# Mutating a nanobody against a bacterial YcfA-like protein

The target is a bacterial YcfA-like protein: MSKWGKLITRICNLSKDLRFDELRKVLESCGYEMNAPRSGSSHYTFRKQGCAPITIPKHEPIKKVYVEMVRQIVESEAENDEDAE

The starting nanobody, numbered sequentially along its chain, is: DVQLVESGGGLVQPGGSLRLSCAASGFTFSTRAMGWFRQAPGKEREFIGAIILIEGSTYYAVSEKGRFTISRDNSKNTLYLQMNSLRPEDTAVYYCAADRREGSLVFRFSKLYWGQGTLVTVSS

Predicted structure:
Amino acid sequence: MSKWGKLITRICNLSKDLRFDELRKVLESCGYEMNAPRSGSSHYTFRKQGCAPITIPKHEPIKKVYVEMVRQIVESEAENDEDAE
Amino acid sequence: DVQLVESGGGLVQPGGSLRLSCAASGFTFSTRAMGWFRQAPGKEREFIGAIILIEGSTYYAVSEKGRFTISRDNSKNTLYLQMNSLRPEDTAVYYCAADRREGSLVFRFSKLYWGQGTLVTVSS
């Protein structure tokens, strides 16, 4: 299994050892662009046309809810055809 | 049937305030990601912001901070948009939207239920 496939599997399993940079890489592969936080904030905003922006704190360990959010985004990319089939 | 019914639109002078309401039915309101959009004449629909519930937390995804506030009242199944310091360029039809998936932690613009809209006109 590729390094990428292993990362996706860990996200889908809500692994507790995921790092911020790993979530960032997956979000970027799904078309999100990371924006720098406001001065003094550890929260990074990810933006993609057609979706509300999402904000993830750069604090490790990453809370499960943020891993769940990224999992839903990965699942949405698999479903993201304009036609409902 | 899912229904989203916006109300509270109307004519307001520049600098004024207006509170829009969105009455929701046909789904479990308290767990639904919801938001507001607007469409000015001749322009593309614009995302204003959304409320997304994440494990007892409310996350705002807003494009215009400081003037517009989104809130919800689960006891009335109603989403609100408070608009302050209104300008003529805020003139638009305002739409309420809800994510089609219950429990969604994201708000995807192609996967929404939509209301019919309420017109806000900001003019002297």
């Amino acid at each position: 299994m590729s390094k990428w496939g292993k990362l996706i599997t860990r996200i889908c399993n809500l692994s507790k050892d995921l790092r911020f940079d790993e979530l960032r890489k997956v979000l970027e592969s799904c078309g999100y662009e990371m924006n720098a936080p406001r001065s003094g904030s550890s929260h990074y905003t990810f933006r993609k046309q057609g979706c509300a922006p999402i904000t993830i704190p750069k604090h490790e360990p990453i809370k499960k809810v943020y891993v769940e959010m990224v999992r839903q985004i990965v699942e949405s990319e698999a479903e993201n055809d304009e036609d409902a089939e | 049937d899912v229904q989203l019914v916006e109300s509270g639109g109307g004519l307001v002078q520049p600098g004024g305030s207006l509170r829009l309401s969105c009455a929701a039915s046909g789904f479990t309101f308290s767990t639904r990601a919801m938001g507001w959009f607007r469409q000015a004449p001749g322009k593309e629909r614009e995302f204003i912001g959304a409320i997304i519930l994440i494990e007892g937390s409310t996350y705002y995804a807003v494009s215009e901070k400081g003037r517009f506030t989104i809130s919800r009242d689960n006891s009335k199944n109603t989403l609100y948009l408070q608009m302050n310091s209104l300008r003529p360029e805020d003139t638009a039809v305002y739409y309420c939207a809800a994510d089609r998936r219950e429990g969604s932690l994201v708000f995807r613009f192609s996967k929404l239920y939509w209301g019919q809209g309420t017109l806000v006109t900001v003019s002297s």

All structures and outcomes here are computed predictions, and none has been measured in an experiment.

## 1. p.Ser104His/p.Arg108Gln

If the budget covers only improved binders, does p.Ser104His/p.Arg108Gln qualify? It doesn't; predicted binding is about level. The starting nanobody remains the template, the best design so far and the base for the next mutations.

In the binder's CDR3 loop, position 104 only grazes target Gln72, whether serine or histidine. Binder Arg108 rests against target Ser76 and hydrogen-bonds to it, while the shorter glutamine lies against target Cys51 instead. Binder Val106 gains contact with target Ile54, and binder Phe107 loses its packing against target Ala52, so gains and losses may cancel.

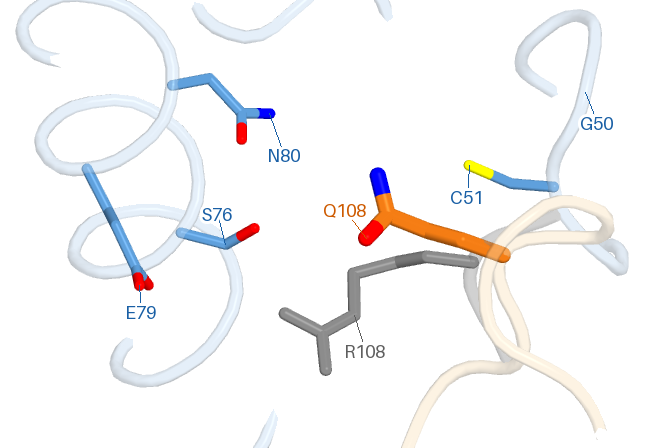
The p.Arg108Gln site, with the old side chain gray, the new one orange, and target residues including Cys51 and Ser76 blue. Dashes in these pictures mark polar contacts in a single prediction; the discussion ignores those that don't recur across predictions.

## 2. p.Ile54Phe/p.Ser104Pro

Before p.Ile54Phe/p.Ser104Pro goes on an order sheet, does it hurt binding? Yes, predicted binding suffers badly.

In the template, CDR2 residue Ile54 sits against Val65 on a target helix. The mutant cannot be placed reliably on the target, so its contacts are unknown. Phenylalanine may be too bulky, or proline may distort CDR3.

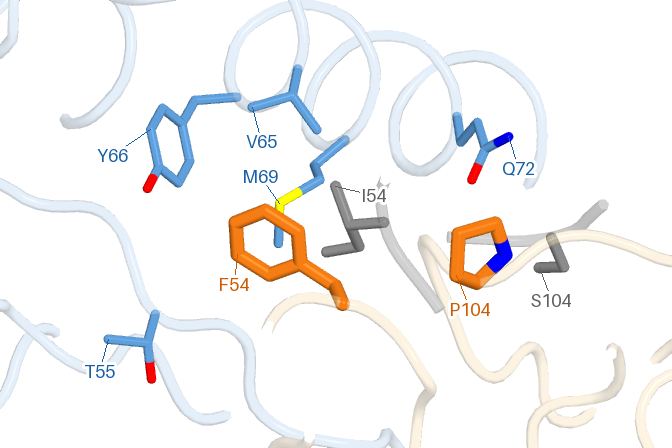
The p.Ile54Phe/p.Ser104Pro sites, with target residues including Val65, Met69 and Gln72.

## 3. p.Gly103Asn/p.Lys111Asn

True or false: relative to the template, p.Gly103Asn/p.Lys111Asn would favor binding? True, according to the prediction, and this design becomes the template.

CDR3 position 103 keeps its backbone hydrogen bond to target Gln72. Further along the loop, Lys111 skims target Glu79, whereas Asn111 has no lasting contact. Binder Arg108 also ends up near target Lys48, another positive charge. These contacts do not explain the gain, and neither mutation can be credited alone.

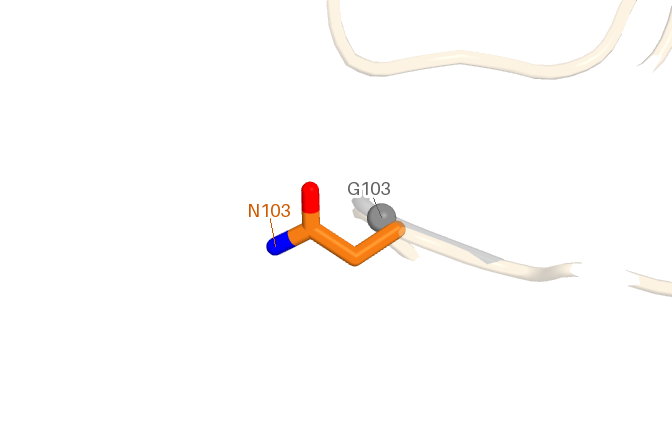
The p.Gly103Asn site, with no target residue near enough to draw.

## 4. p.Phe107Met/p.Phe109Ala

Is p.Phe107Met/p.Phe109Ala a favorable change for binding? No, it is predicted to be strongly unfavorable.

Both CDR3 phenylalanines lie along a target loop. Binder Phe107 packs against target Ala52, and their backbones share a hydrogen bond. Binder Phe109 makes a similar bond with target Gly50 and covers target Gly50, Cys51 and Ala52. No trustworthy complex emerges for the mutant. Methionine and alanine can still form backbone bonds, which suggests that one or both rings matter.

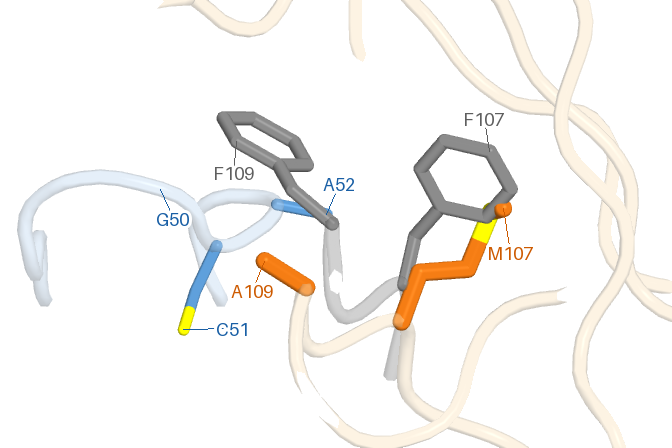
The p.Phe107Met/p.Phe109Ala sites, with target Gly50, Cys51 and Ala52.

## 5. p.Phe109Ile

Is the binder improved by p.Phe109Ile? It appears not; modelled binding worsens sharply.

This single mutation is enough to leave the binding mode unresolved. Isoleucine is hydrophobic too, so greasiness alone seems insufficient. A flat ring probably fits over the small target residues Gly50, Cys51 and Ala52 better than a shorter, branched side chain.

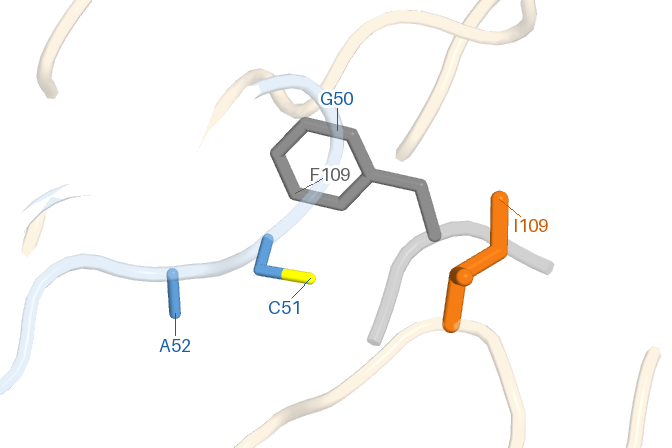
The p.Phe109Ile site, with target Gly50, Cys51 and Ala52.

## 6. p.Phe107Leu/p.Phe109Lys

Does p.Phe107Leu/p.Phe109Lys earn a place in a budget reserved for better binders? It doesn't; predicted binding falls steeply.

Both rings that meet the target's Gly50 to Ala52 stretch are gone, and no dependable arrangement replaces the old one. Leucine keeps binder position 107 hydrophobic, but lysine brings a charge to a packing site. Losing binder Phe109 could be explanation enough.

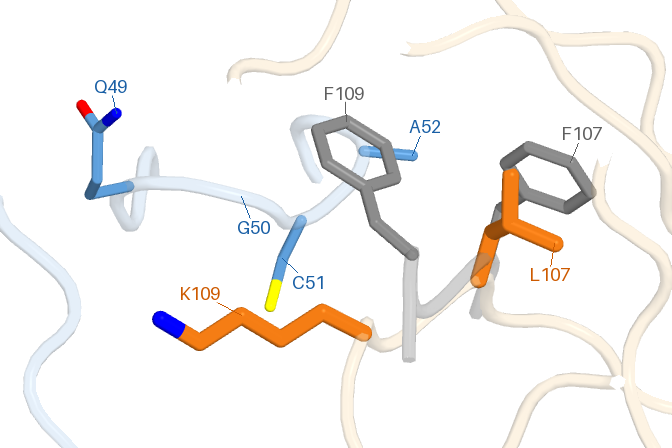
The p.Phe107Leu/p.Phe109Lys sites, with target Gln49 through Ala52.

## 7. p.Val106Gln/p.Phe109Val

Would ordering p.Val106Gln/p.Phe109Val mean giving up any binding? Yes, the predicted loss is large.

Binder Val106 normally meets Ile73 on the target helix, a hydrophobic pairing that polar glutamine may suit poorly. Valine at binder position 109 resembles the isoleucine already tried. The mutant's placement is uncertain, and the effect at 106 cannot be separated from the loss of the ring.

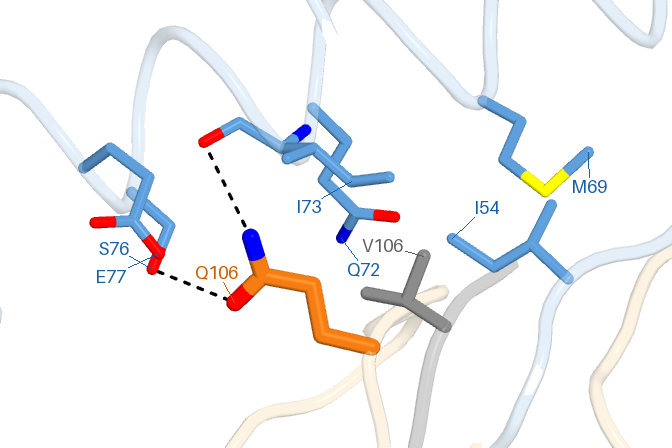
The p.Val106Gln site, with target residues including Ile54, Met69 and Ile73.

## 8. p.Tyr59Ala/p.Phe107Pro

True or false: p.Tyr59Ala/p.Phe107Pro would strengthen binding? False; it is expected to weaken it greatly.

In the template, CDR2 residue Tyr59 leans on target Pro53, a contact alanine may be too short to make. Proline has no backbone NH and restricts the chain's shape, so it could disrupt the pairing of binder position 107 with target Ala52. Without a credible model of this complex, both ideas remain inferences.

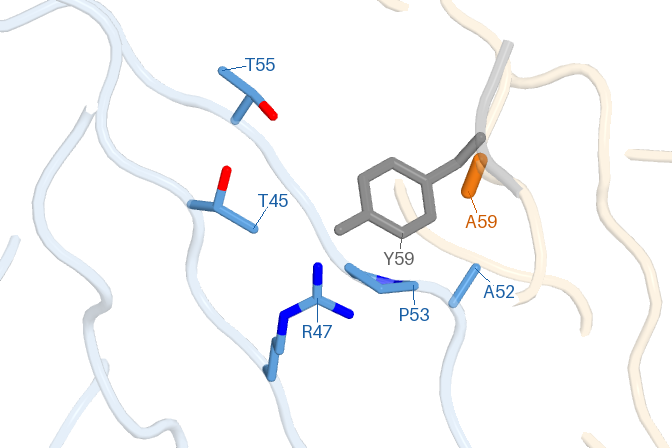
The p.Tyr59Ala site, laid onto the earlier design's pose, with target residues including Pro53 and Thr55.

## 9. p.Val106Tyr/p.Phe109Asn

Could p.Val106Tyr/p.Phe109Asn count as favorable? No, computed binding is far worse.

Tyrosine adds bulk where binder Val106 touches target Ile73, and small, polar asparagine replaces the ring over target Gly50 to Ala52. The nanobody finds no convincing position. Since its Phe109 changes too, this says little about the room available at 106.

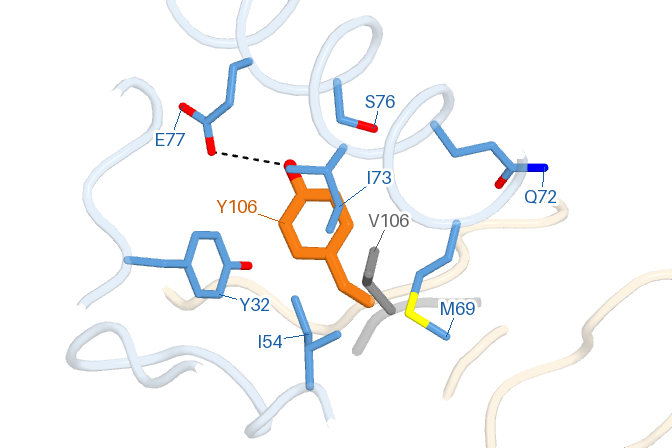
The p.Val106Tyr site, with target residues including Tyr32, Ile54 and Ile73.

## 10. p.Phe107Arg/p.Arg108Gly

Does p.Phe107Arg/p.Arg108Gly improve the binder? Apparently not; predicted binding is much poorer.

In this template, binder Arg108 lies near target Lys48, packs against target Cys51, hydrogen-bonds to target Ser76 and forms a salt bridge with target Glu77. Glycine removes that side chain and may loosen CDR3, while arginine at 107 puts a charge where a ring meets target Ala52. Either could matter, but the complex is too uncertain to read.

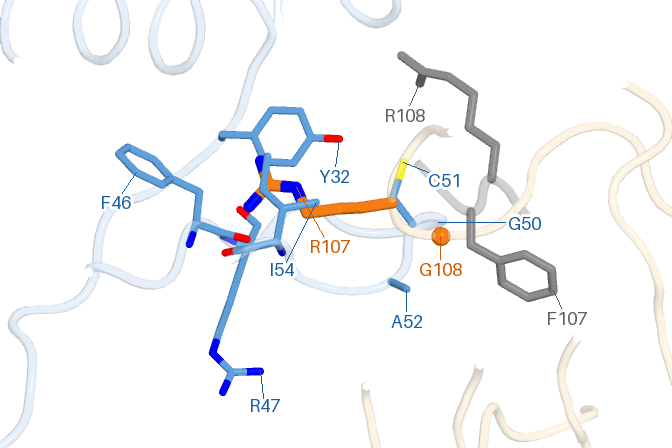
The p.Phe107Arg/p.Arg108Gly sites, laid onto the earlier design's pose, with target residues including Cys51 and Ala52.

## 11. p.Ile54Phe/p.Ser104Tyr

With funds for improvements only, does p.Ile54Phe/p.Ser104Tyr make the cut? It doesn't; modelled binding drops a long way.

Large rings replace binder Ile54, beside target Val65, and binder Ser104, at the edge of target Gln72. No clear binding mode results. This design shares p.Ile54Phe with design 2, making crowding near target Val65 a plausible cause, though both also alter position 104.

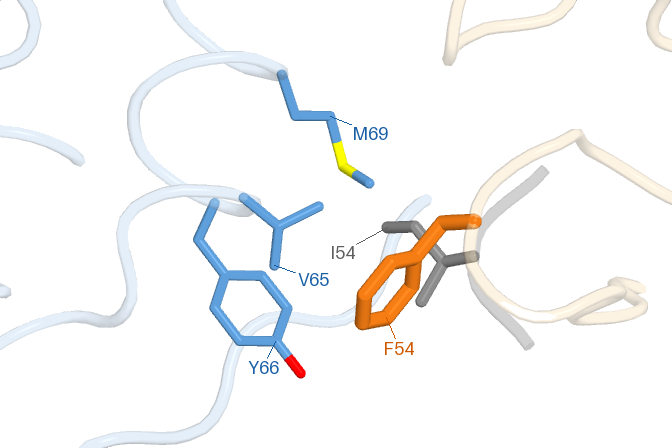
The p.Ile54Phe site, with target Val65, Tyr66 and Met69.

## 12. p.Tyr59Met/p.Leu105Asp

Before an order goes out, does p.Tyr59Met/p.Leu105Asp harm binding? Yes, the predicted harm is severe.

CDR3 residue Leu105 nestles against Glu68, Met69 and Gln72 of the target helix, and its backbone hydrogen-bonds to that glutamine. Aspartate would remove hydrophobic surface and bring a negative charge near target Glu68. That is a likely cause, but binder Tyr59 also loses its ring beside target Pro53, and the new contacts cannot be assigned.

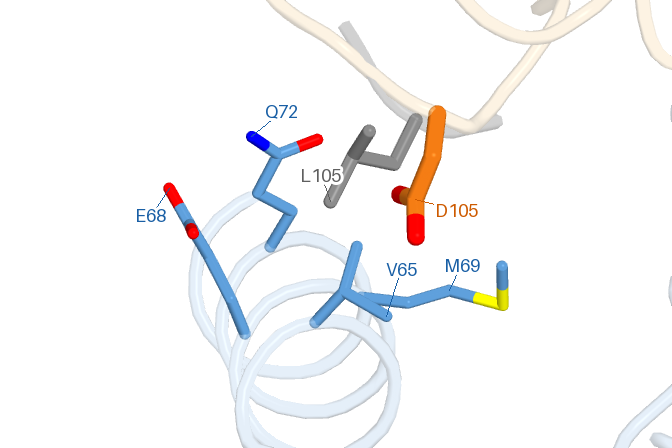
The p.Leu105Asp site, laid onto the earlier design's pose, with target Val65, Glu68, Met69 and Gln72.

## 13. p.Phe109Glu/p.Ser110Lys

True or false: p.Phe109Glu/p.Ser110Lys would bind better than the template? False; it is predicted to bind far worse.

Binder Ser110 only brushes target Gly50, so it has little contact to lose. Its neighbor Phe109 gives up its ring for a charged carboxylate, and the bound arrangement becomes unreliable. Given design 5, position 109 is the likelier cause.

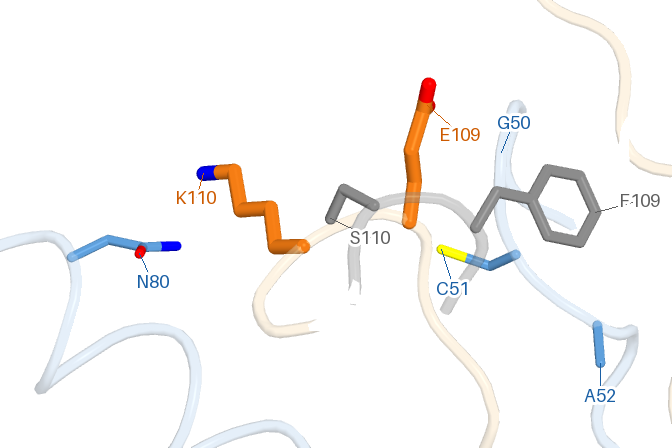
The p.Phe109Glu/p.Ser110Lys sites, with target Gly50, Cys51, Ala52 and Asn80.

## 14. p.Ser104Gln/p.Ser110Thr

Would p.Ser104Gln/p.Ser110Thr be a favorable change? Yes, predicted binding improves, and both mutations join the template.

These CDR3 positions sit at the rim of the interface. Binder Gln104 grazes target Gln72 much as serine does, while binder Thr110 has no consistent partner. The like-charge approach between binder Arg108 and target Lys48 disappears. That may help, but the direct contacts offer no explanation and neither mutation is tested alone.

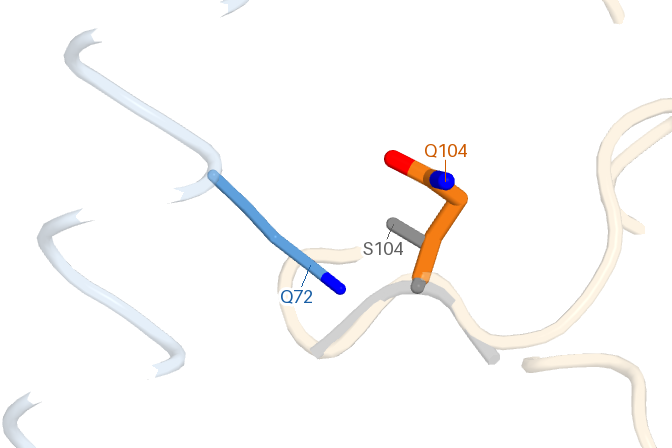
The p.Ser104Gln site, with target Gln72.

## 15. p.Arg108Leu

Is the nanobody any better with p.Arg108Leu? It appears not; computed binding declines sharply.

In the current template, binder Arg108 lightly touches target Gly50, Cys51, Gln72, Ile73 and Ser76. Leucine settles against target Cys51, and binder Leu105 gains contact with target Val65, so packing does not explain the loss. Glutamine also meets that cysteine and is tolerated in the double mutant of design 1. Perhaps this position needs a polar tip, charged or not.

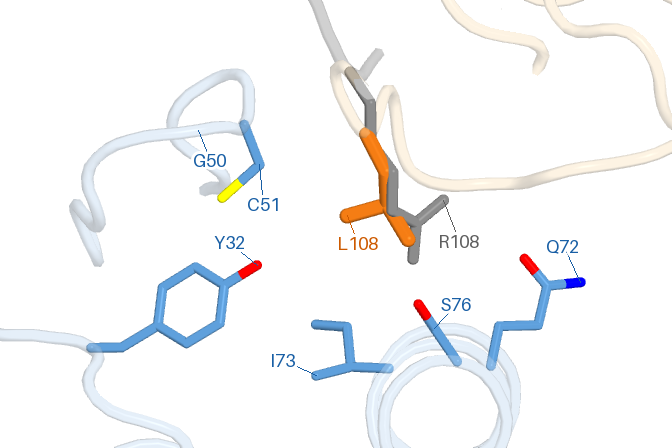
The p.Arg108Leu site, with target residues including Cys51, Gln72 and Ser76.

## 16. p.Tyr59His

If only gains in binding justify the cost, does p.Tyr59His qualify? It qualifies; predicted binding goes up, making this the new template.

Before the mutation, binder Tyr59 lies against target Pro53, Ile54 and Thr55. The smaller, more polar histidine holds no stable contact with the target. The gain belongs to this mutation alone, yet the contacts do not account for it. Touching the target evidently need not make a side chain useful.

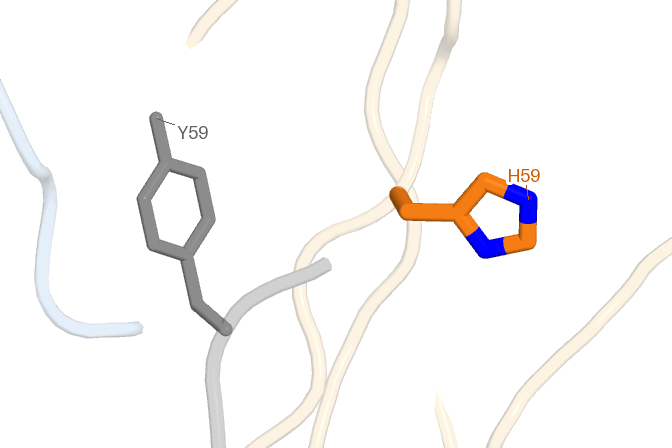
The p.Tyr59His site, with the old binder laid onto the new pose and no target residue near enough to draw.

## 17. p.Ile52Phe/p.Ile54Ala

Ahead of ordering it, does p.Ile52Phe/p.Ile54Ala hurt binding? Yes, binding is predicted to suffer.

In CDR2, Ile52 scarcely reaches target Met69, whereas phenylalanine packs against it. Binder framework residue Phe47 also gains contact with target Pro53. However, binder Ala54 loses isoleucine's contact with target Val65, and binder Arg108 loses the hydrogen bond it makes in this template to the backbone of target Gln72. The losses seem to outweigh the gains.

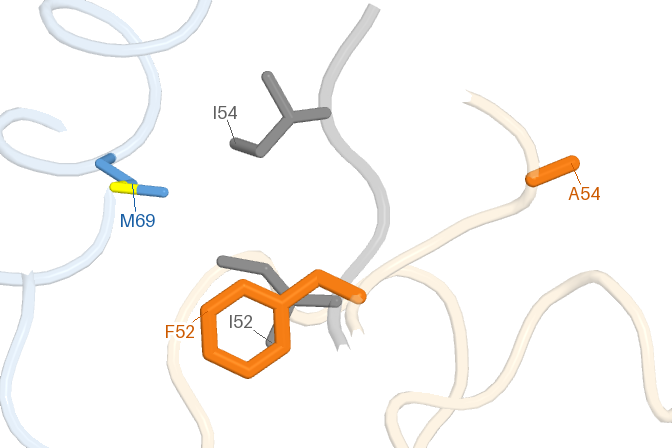
The p.Ile52Phe/p.Ile54Ala sites and target Met69, with the old binder laid onto the new pose.

## 18. p.Ile54Phe/p.Phe109Pro

True or false: p.Ile54Phe/p.Phe109Pro would favor binding? False; the prediction strongly disfavors it.

Binder Phe54 fails to keep the contact with target Val65. Binder Pro109 still meets target Gly50 and Cys51 but loses target Ala52 and the backbone bond to Gly50, consistent with proline's missing NH. The nanobody shifts, bringing its Phe47 onto target Gly50 and Cys51 and its Val106 onto target Met69. Its Phe107 stops packing against target Ala52, and its Arg108 loses the bond to target Gln72.

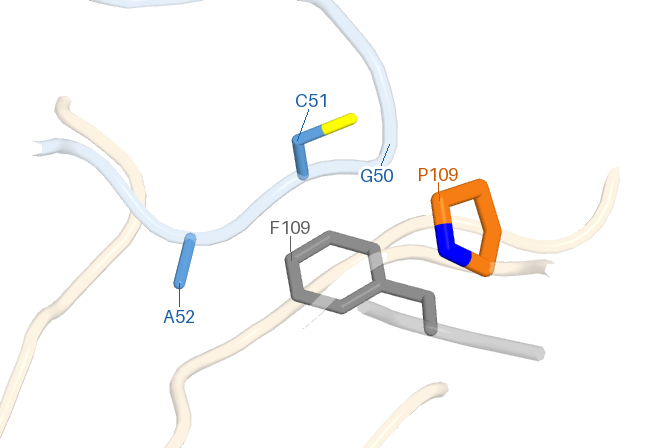
The p.Phe109Pro site, with target Gly50, Cys51 and Ala52.

## What this target wants

The best overall is design 16, carrying p.Tyr59His/p.Gly103Asn/p.Ser104Gln/p.Ser110Thr/p.Lys111Asn. It is predicted to bind far better than the starting nanobody, with moderate confidence in its modelled interface.

Its sequence is: DVQLVESGGGLVQPGGSLRLSCAASGFTFSTRAMGWFRQAPGKEREFIGAIILIEGSTHYAVSEKGRFTISRDNSKNTLYLQMNSLRPEDTAVYYCAADRRENQLVFRFTNLYWGQGTLVTVSS

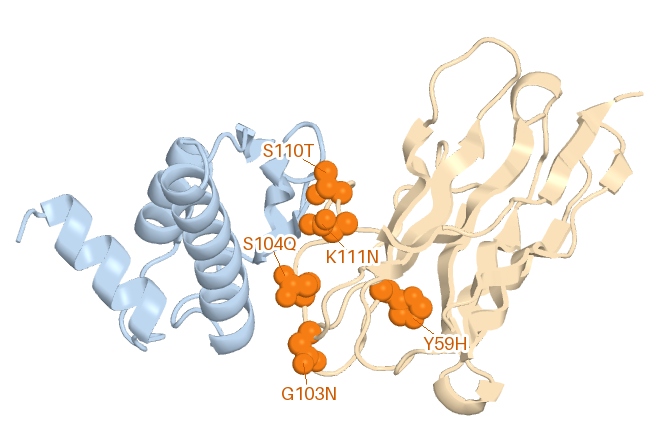
The whole final complex, with the target pale blue, the binder pale orange and side chains that differ from the start as orange spheres.

The predictions favor a CDR3 that spans the target's helix and its Gly50 to Ala52 loop. On the helix, hydrophobic binder Leu105 covers target Val65, Glu68, Met69 and Gln72, while binder Val106 meets target Ile73. The backbones of binder Asn103 and Leu105 hydrogen-bond to target Gln72, and binder Arg108 bonds to that residue's backbone. Along the target loop, binder Phe107 and Phe109 supply aromatic packing and backbone pairing. Outside CDR3, binder Ile54 rests on target Val65 and binder Phe47 on target Ala52.

The clearest predicted preferences in the binder, each from a single mutation, are phenylalanine over isoleucine at 109, arginine over leucine at 108 and histidine over tyrosine at 59. Paired mutations suggest, less firmly, keeping aliphatic side chains at 54, 105 and 106 and a ring at 107, and avoiding charge or proline at the packing sites. The predicted gains come from polar side chains around the edges, with the hydrophobic center left intact.